# Shaping a nanobody against a terminase small subunit

Our target was a terminase small subunit, a protein that helps package viral DNA. The binding site lay on a mostly helical surface, where acidic side chains sat beside hydrophobic ones.

The target sequence, possibly one domain of the protein: MSDQKKISEPVTGVELEVIEELAEGNFAPSQIALSLRRDKRSFMHLWRDPKSAVRLAYERGRLEIEKTKVNQLITKIEGGSETAIQIHDKHTELQRFEDIKKTIFSFE

The starting nanobody: EVQLVESGGGLVQPGGSLRLSCAASGFNFSILSMSWVRQAPGKGLEWIGRIKFNGITDYNPSLKSLVTISRDNSKNTLYLQMNSLRAEDTATYYCAKPSRRANPDRLSRSDFYYWGQGTTVTVSS

The two are predicted to dock like this:
């Protein structure tokens, strides 16, 4: 069985789970393609499509790590940490700026 | 073909310890999160815990003092160490590949991509 046939097959549900998990771990898309043993060029083409299942799984994984960070900060804020409050305030400002940038530059 | 084969089950006395193994083949084990799940006779599925590809674990809070999940990616093997076993720990134990969307409080078999055949643990004096 040729490697090219496996490389070109549709992305499976298990592979989408791996994409999401590795994206949560901050792995680059090219590293994820390598881990899945997929052709890098074909995988990156899918990843660059904002509506593909690959891209959506990647974005879900990146959101999950951000949610985890915020949850840890909220826990420390509830315990009275002034440093955690300052970090959360700073992240809120940076997130608003990034959202504005994404709105302006959504036409990649 | 994907296979998960559990082993190490058997009869053990209350207070004893047991180590279960799960041999994986037919997929790239080293990049997958894996779970242990058990089902006591006549009962629903109970989630024991999950181990991520990098070794980080999450456990069912009611079991976390009694169990340890580990993996050896070079041997494609998942382990479950159980200590201080009680009669209520009598069950069939499965290794499985969970969906990230599975709710551990309301598990069904459709929440998993791959299942093993199970290994039975009986805790009896």
């Amino acid at each position: 069985m040729s490697d090219q046939k496996k490389i070109s097959e549709p992305v499976t549900g298990v592979e989408l789970e791996v994409i999401e998990e590795l994206a949560e771990g901050n792995f680059a898309p090219s590293q994820i393609a390598l881990s899945l043993r997929r052709d890098k060029r074909s995988f990156m083409h899918l990843w660059r499509d904002p509506k593909s299942a690959v891209r959506l799984a990647y974005e879900r994984g990146r959101l999950e790590i951000e949610k985890t960070k915020v949850n840890q900060l909220i826990t420390k804020i509830e315990g009275g940490s002034e440093t955690a409050i300052q970090i959360h305030d700073k992240h809120t400002e940076l997130q608003r700026f990034e959202d504005i940038k994404k709105t302006i530059f959504s036409f990649e | 073909e994907v296979q998960l084969v559990e082993s190490g089950g058997g009869l053990v006395q209350p207070g004893g310890s047991l180590r279960l193994s799960c041999a994986a083949s037919g997929f790239n084990f080293s990049i997958l999160s894996m779970s242990w799940v058990r089902q006591a006779p006549g009962k629903g599925l109970e989630w024991i815990g999950r181990i991520k590809f990098n070794g980080i674990t999450d456990y069912n809070p009611s079991l976390k003092s009694l169990v340890t999940i580990s993996r050896d990616n070079s041997k494609n093997t998942l382990y479950l160490q159980m200590n201080s076993l009680r009669a209520e720990d009598t069950a069939t134990y499965y290794c499985a590949k969970p969906s990230r969307r599975a709710n551990p409080d309301r598990l069904s078999r459709s929440d998993f991509y791959y299942w093993g055949q199970g290994t039975t643990v009986t805790v009896s004096s």

Residues are numbered sequentially along each chain, not by an antibody scheme, and mutations always refer to the nanobody. Every structure and binding change here was predicted by computation, not observed in an experiment.

## 1. S99R/R100Y

The first step mutated two neighbours in CDR3. Ser99 only grazed target Glu17, while Arg100 lay against Glu17, Glu20 and Glu21, made a backbone hydrogen bond to Glu17, and formed salt bridges with Glu20 and Glu24.

The variant ranked worse than the start, and the model could not place it confidently. Losing a positive charge among those glutamates probably hurt, and an arginine next door apparently did not compensate.

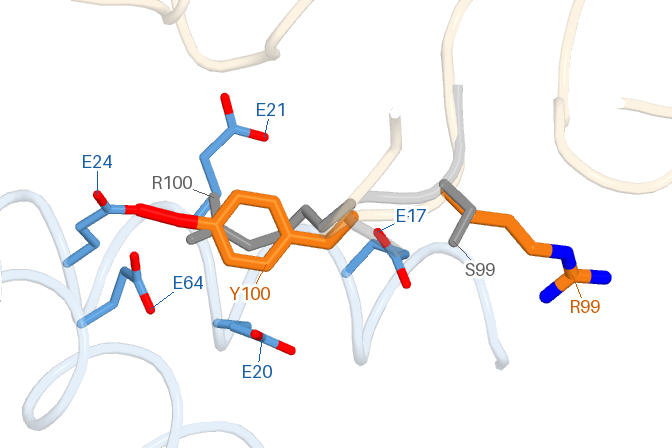
R100Y and S99R near target Glu17, Glu20, Glu21 and Glu24, with old side chains gray, new ones orange and target residues blue. Each close-up shows one of several predicted models, with close polar atoms joined by dashes; a bond that most other predictions lack is treated as absent in the text.

## 2. F53N/S99T/Y113L

In CDR2, Phe53 rested on target Glu21 and Leu22. In CDR3, Tyr113 covered target Gly13, Val14 and Glu17 and hydrogen-bonded to Glu17, which Ser99 brushed.

Predicted affinity fell sharply, and no reliable pose emerged. Two broad rings had become smaller side chains, plausibly leaving too little surface against the helix.

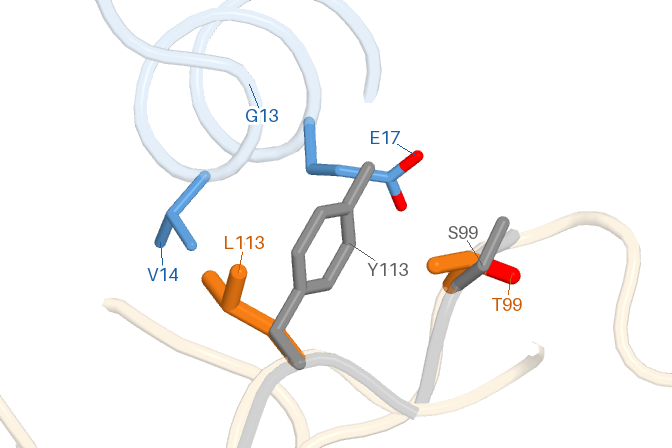
Y113L and S99T, overlaid on the earlier pose, by target Gly13, Val14 and Glu17.

## 3. F53V/S99Y/Y114S

Here the nanobody's Tyr114, which leaned on target Val14, changed along with Phe53 over Glu21 and Leu22 and Ser99 near Glu17.

This design was predicted to bind much more weakly, with its placement uncertain. Lost aromatic packing was a likely cause, although a bulky tyrosine at 99 might also have crowded the interface.

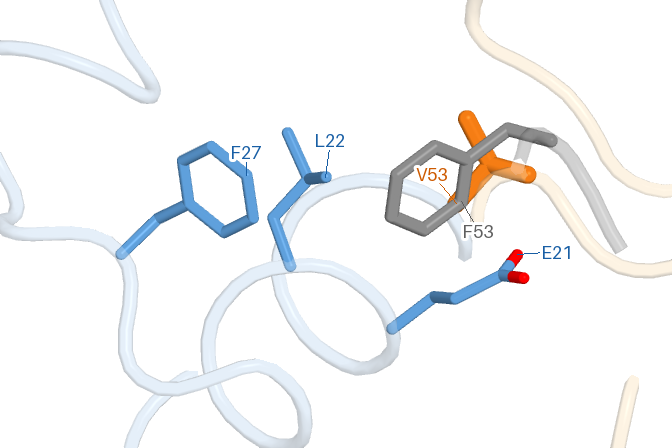
F53V, overlaid on the earlier pose, with target Glu21, Leu22 and Phe27.

## 4. I31L/S33Y/Y113R

In CDR1, Ile31 touched target Val18 and Ser35, and Ser33 hydrogen-bonded to Glu21. Tyr113 supplied the ring over target Gly13, Val14 and Glu17.

By the model, the variant was far less likely to bind, and its contacts could not be trusted. Tyrosine may not have fitted where serine made a close hydrogen bond, and arginine may have been a poor substitute for the ring at 113.

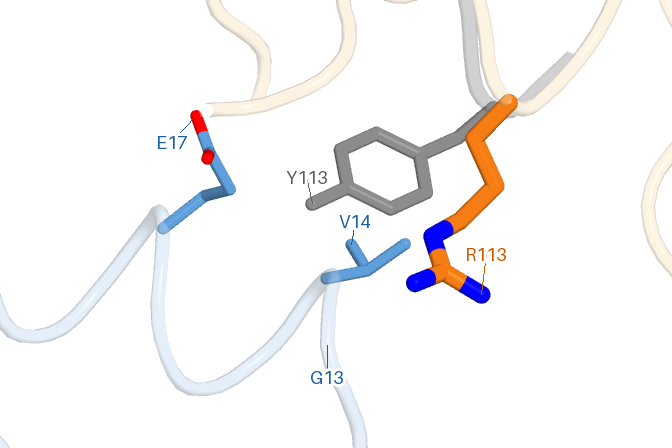
Y113R on the earlier pose, beside target Gly13, Val14 and Glu17.

## 5. F53I/R100S/Y113L

This step mutated Phe53, which met target Glu21 and Leu22, Arg100, which faced the glutamate cluster, and Tyr113, which spanned Gly13, Val14 and Glu17.

It ranked far below the running best and found no convincing orientation. Serine had neither the reach nor the charge for salt bridges, but with two rings also gone, the blame could not be divided.

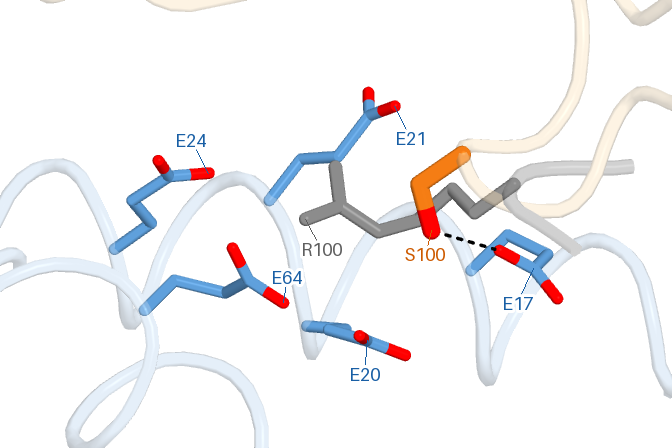
R100S among target Glu17, Glu20, Glu21 and Glu24.

## 6. K52H/F53H/R100H

Histidine replaced Lys52, which skimmed target Glu21, Phe53, which covered Glu21 and Leu22, and Arg100, the partner of Glu20 and Glu24.

The mutations were predicted to destabilize the complex greatly, leaving its geometry unresolved. Histidine is mostly uncharged at neutral pH, so the nanobody probably lost attraction to this acidic surface.

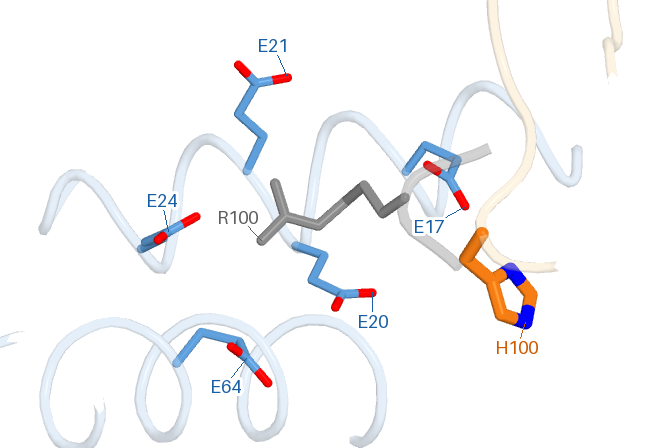
R100H, placed on the earlier pose, with target Glu17, Glu20, Glu21 and Glu24.

## 7. L32V/K52Y/F53I

Leu32 of CDR1 sat against target Val14. Lys52 made slight contact with target Glu21, and Phe53 pressed on both Glu21 and Leu22.

Predicted affinity dropped steeply, with no dependable structure to inspect. Valine and isoleucine branch close to the backbone and may have failed to reach the surfaces their predecessors covered. A positive charge had gone as well.

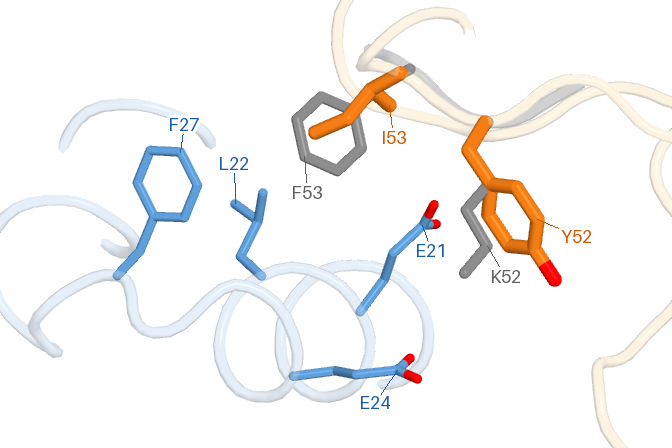
F53I and K52Y on the earlier pose, near target Glu21, Leu22, Glu24 and Phe27.

## 8. L32D/S33E/S99G

Before this step, Leu32 touched target Val14, Ser33 hydrogen-bonded to Glu21, and Ser99 lay at the edge of Glu17.

The result ranked far worse, and the model settled on no clear pose. Two new carboxylates facing a glutamate-rich helix made repulsion a natural explanation, though glycine could also have loosened CDR3.

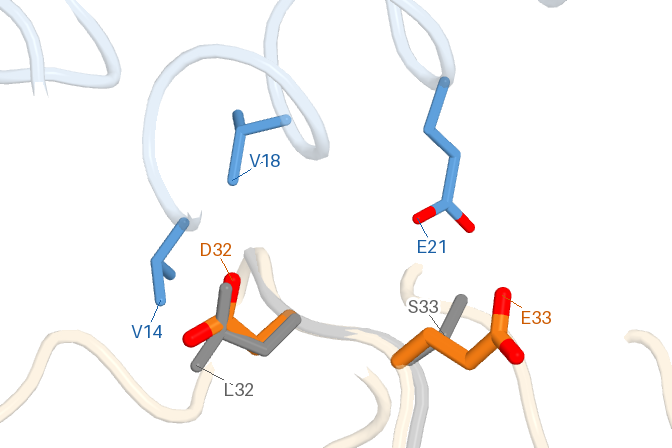
L32D and S33E, overlaid on the earlier pose, with target Val14, Val18 and Glu21.

## 9. S30G/I31V/N103D

Of these three nanobody residues, only Ile31 had steady partners, target Val18 and Ser35. Ser30 in CDR1 and Asn103 in CDR3 had none.

Predicted affinity was essentially unchanged, so the start remained the running best. Val31 kept both contacts, suggesting that isoleucine's extra carbon was dispensable here.

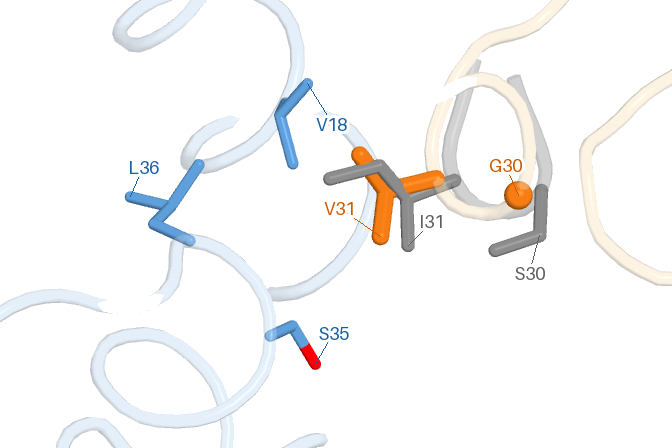
I31V and S30G with target Val18, Ser35 and Leu36.

## 10. N28L/S99H/Y113R

Asn28 of CDR1 hydrogen-bonded to the backbone of target Ser35. It changed together with Ser99, near target Glu17, and Tyr113, over Gly13, Val14 and Glu17.

Binding was predicted to be much weaker, and no trustworthy pose resulted. Leucine's side chain could not make that hydrogen bond, and removing the ring at 113 may have added to the cost.

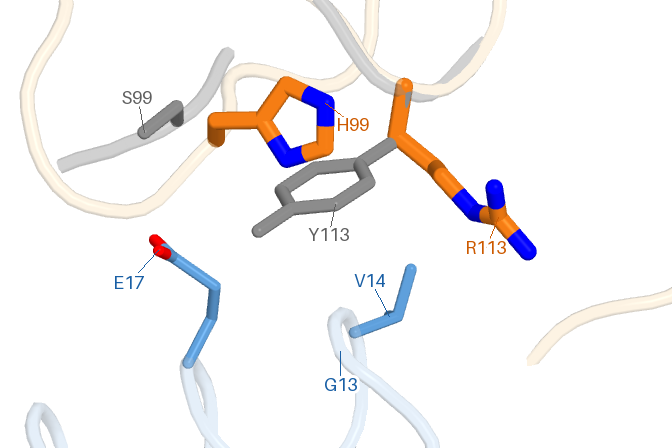
Y113R and S99H on the earlier pose, facing target Gly13, Val14 and Glu17.

## 11. S99N/Y113I/Y114F

All three mutations lay in CDR3. Both tyrosines touched target Val14, and Tyr113 also met Gly13 and Glu17, where Ser99 made glancing contact.

The model judged this variant far less likely to bind and could not position it reliably. Phenylalanine preserved the ring at 114, so suspicion fell on position 113, though nothing isolated it.

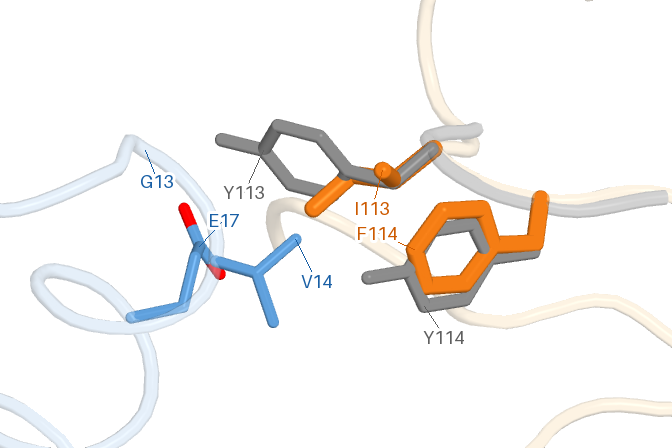
Y113I and Y114F, set on the earlier pose, by target Gly13, Val14 and Glu17.

## 12. F53Y/Y113R

Phe53, lying on target Glu21 and Leu22, gained a hydroxyl group. Tyr113, lying on Gly13, Val14 and Glu17, became arginine.

The pair ranked far worse, without a credible pose. Arginine was the more drastic change, and every design lacking Tyr113 had fared badly. A positive charge near target Glu17 seemed insufficient to replace the ring's packing.

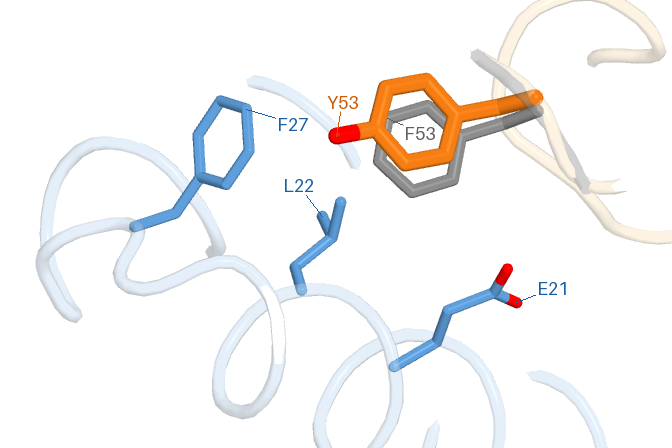
F53Y, overlaid on the earlier pose, beside target Glu21, Leu22 and Phe27.

## 13. I31V/F53Y/F112L

Ile31 contacted target Val18 and Ser35, and Phe53 contacted Glu21 and Leu22. Phe112, in CDR3, had no lasting target contact.

Predicted affinity rose, and this became the running best. Val31 held the same partners, Tyr53 added target Phe27, and Leu112 made no steady contact. Elsewhere, the nanobody's Lys97 gained packing and a salt bridge with target Glu17, while Tyr113 lost its hydrogen bond to that residue.

The wider packing and new charge pair might have explained the gain, but no single mutation could claim it. The result also pointed to Y113R as the likelier problem in step 12.

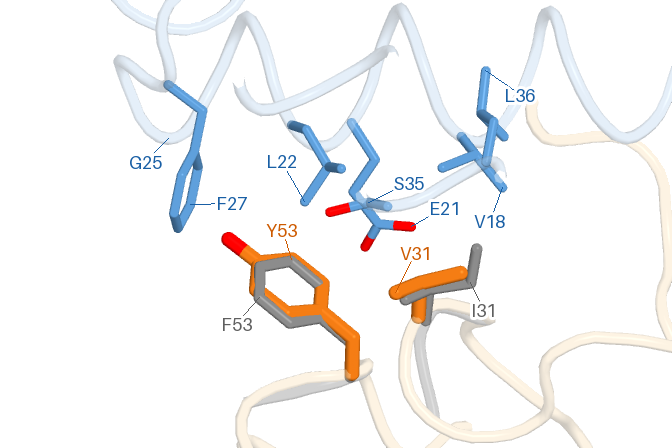
F53Y and I31V with target Val18, Glu21, Leu22, Phe27 and Ser35.

## 14. V31L/L32M/Y53R

In the new running best, Val31 met target Val18 and Ser35, Leu32 met Val14, and Tyr53 covered Glu21, Leu22 and Phe27.

Mutating all three was predicted to destabilize the complex severely, and the pose became uncertain. Arginine probably suited the hydrophobic patch poorly, despite the nearby glutamate, though the CDR1 mutations could have contributed.

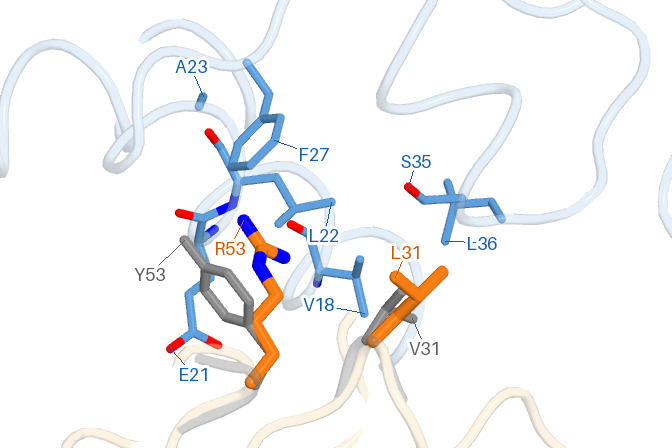
Y53R and V31L on the earlier pose, near target Val18, Glu21, Leu22, Phe27 and Ser35.

## 15. P98I/S99N

Pro98 and Ser99, adjacent in CDR3, each made only marginal contact with target Glu17.

The variant was predicted to bind more tightly and took over as the running best. Both new residues still just brushed Glu17. However, the nanobody's own Phe27 now packed against target Val14, Glu15 and Val18, while Leu32 lost its packing on Val14 and Lys97 its contacts with Glu17. Local contacts did not explain the gain; perhaps replacing the rigid proline let the loops settle differently.

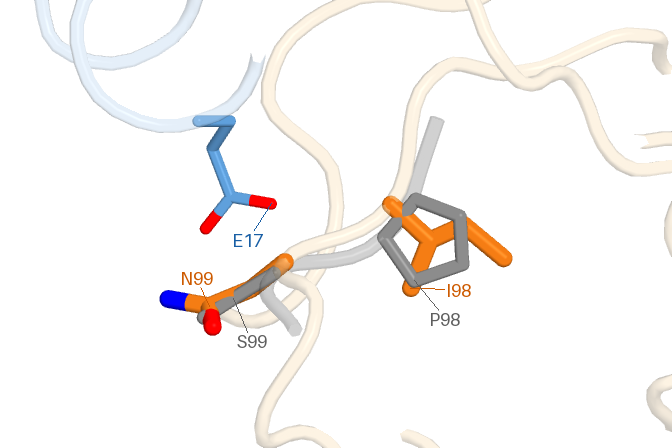
P98I and S99N beside target Glu17.

## 16. Y53V/P104L

Tyr53 spanned target Glu21, Leu22 and Phe27, whereas Pro104 in CDR3 had no regular partner.

Predicted affinity fell a long way. Val53 packed on Glu21 and made a backbone hydrogen bond to it, but no longer covered the other two, and Leu104 gained no steady contact. Leu32 picked up target Val18, while the nanobody's Phe27 lost its packing. Valine was probably too short to do the ring's job.

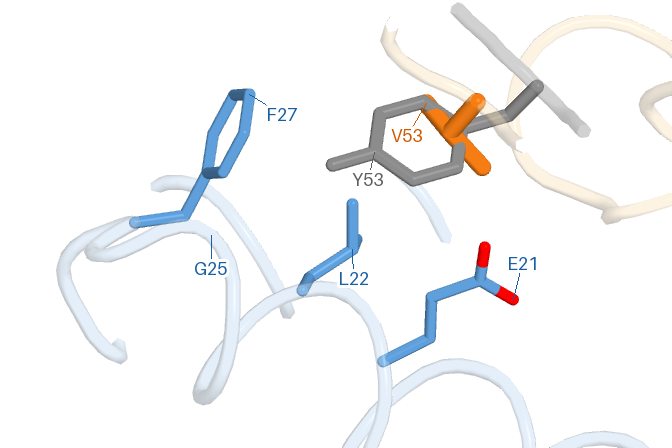
Y53V with target Glu21, Leu22, Gly25 and Phe27.

## 17. L32Q/Y53V

Leu32 by now only grazed target Val14 and Val18. Tyr53 still lay across Glu21, Leu22 and Phe27 of the target.

This design ranked far worse than the running best. Gln32 packed against Val18, but Val53 scarcely reached Glu21 and Leu22, and the nanobody's Phe27 again lost its contacts. Two large losses in a row sharing Y53V strengthened the case for a ring there.

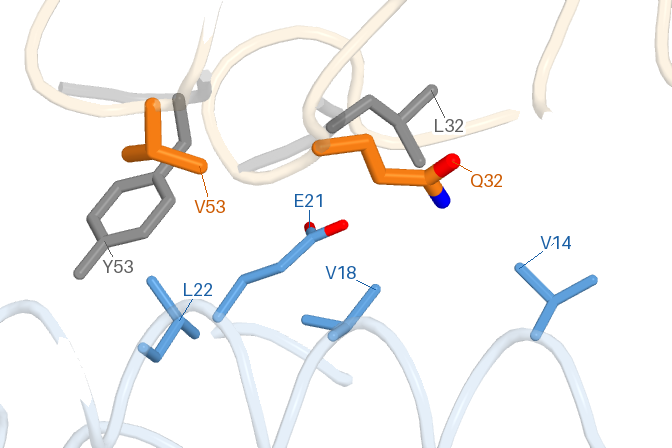
Y53V and L32Q, with the old binder laid onto the new pose, near target Val14, Val18, Glu21 and Leu22.

## 18. L32Y/N99S/D105Y

Leu32 lightly touched target Val14 and Val18, Asn99 skimmed Glu17, and Asp105 in CDR3 had no stable contact.

Together the mutations were predicted to stabilize the complex, giving a new running best. Tyr32 rested on target Val18, the restored Ser99 hydrogen-bonded to Glu17, and the nanobody's Arg101 gained a salt bridge to Glu17, although its Phe27 lost its packing. Tyr105 had no steady partner. Better pairing with Glu17 may have helped, as may the ring at 32 or the removal of a negative charge.

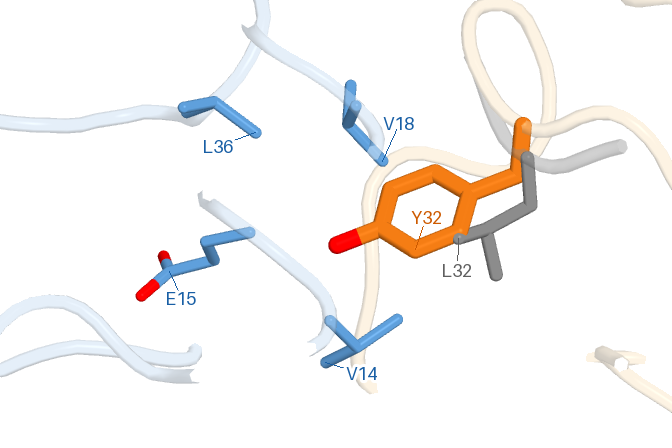
L32Y with target Val14, Glu15, Val18 and Leu36.

## 19. V31I/Y53F/Y105D

These mutations restored three starting residues. Val31 now touched target Leu22 and Ser35, Tyr53 covered Glu21, Leu22 and Phe27, and Tyr105 had no consistent contact.

The variant was predicted to bind more weakly and was not kept. Ile31 met target Ser35 and Leu36, Phe53 retained the tyrosine's partners, and Asp105 had none. The shifted packing at 31, the missing hydroxyl or the returning negative charge could each have been responsible.

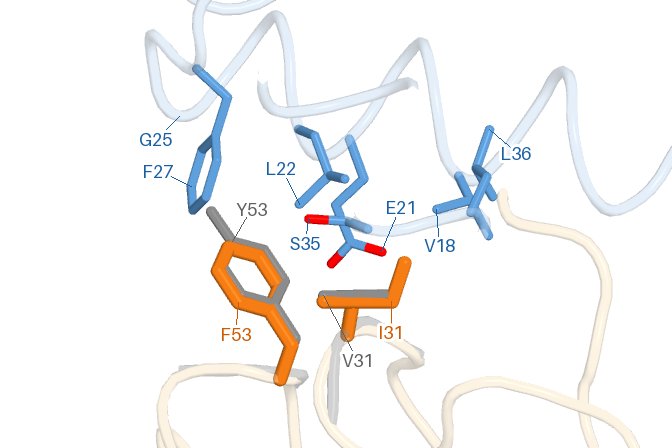
Y53F and V31I near target Glu21, Leu22, Phe27, Ser35 and Leu36.

## The resulting nanobody

The best design overall came from step 18 and carried I31V/L32Y/F53Y/P98I/D105Y/F112L, with position 99 back at serine. It ranked far better than the start, and its predicted interface was confident.

Its sequence: EVQLVESGGGLVQPGGSLRLSCAASGFNFSVYSMSWVRQAPGKGLEWIGRIKYNGITDYNPSLKSLVTISRDNSKNTLYLQMNSLRAEDTATYYCAKISRRANPYRLSRSDLYYWGQGTTVTVSS

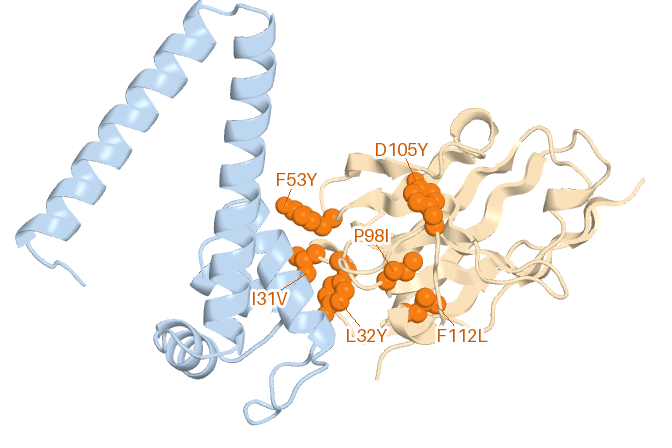
The whole final complex, with the target pale blue, the nanobody pale orange, and side chains that differ from the start as orange spheres.

## What this target wants from a binder

So what did the predictions favor? First, they favored positive charge and small hydrogen-bonding side chains facing the glutamates. The nanobody's Arg100 formed salt bridges with target Glu20, Glu21 and Glu24, and Arg101 with Glu17 and Glu20, although it also approached the like charge of target Arg60. Ser33 and Ser99 hydrogen-bonded to target Glu21 and Glu17 respectively, and Asn28 to the backbone of target Ser35.

Second, they favored aromatic rings over the hydrophobic patches, most clearly at 53, on target Glu21, Leu22 and Phe27, and at 113, on Gly13, Val14 and Glu17. Tyr32 on target Val18, Tyr114 on Val14, and a compact Val31 on Leu22 and Ser35 extended that packing.

The predictions went against designs that gave up phenylalanine or tyrosine at 53, replaced Tyr113 or Arg100, or put acids at 32 and 33. Because mutations always came in groups, these preferences were inferred from patterns, and real binding remained untested.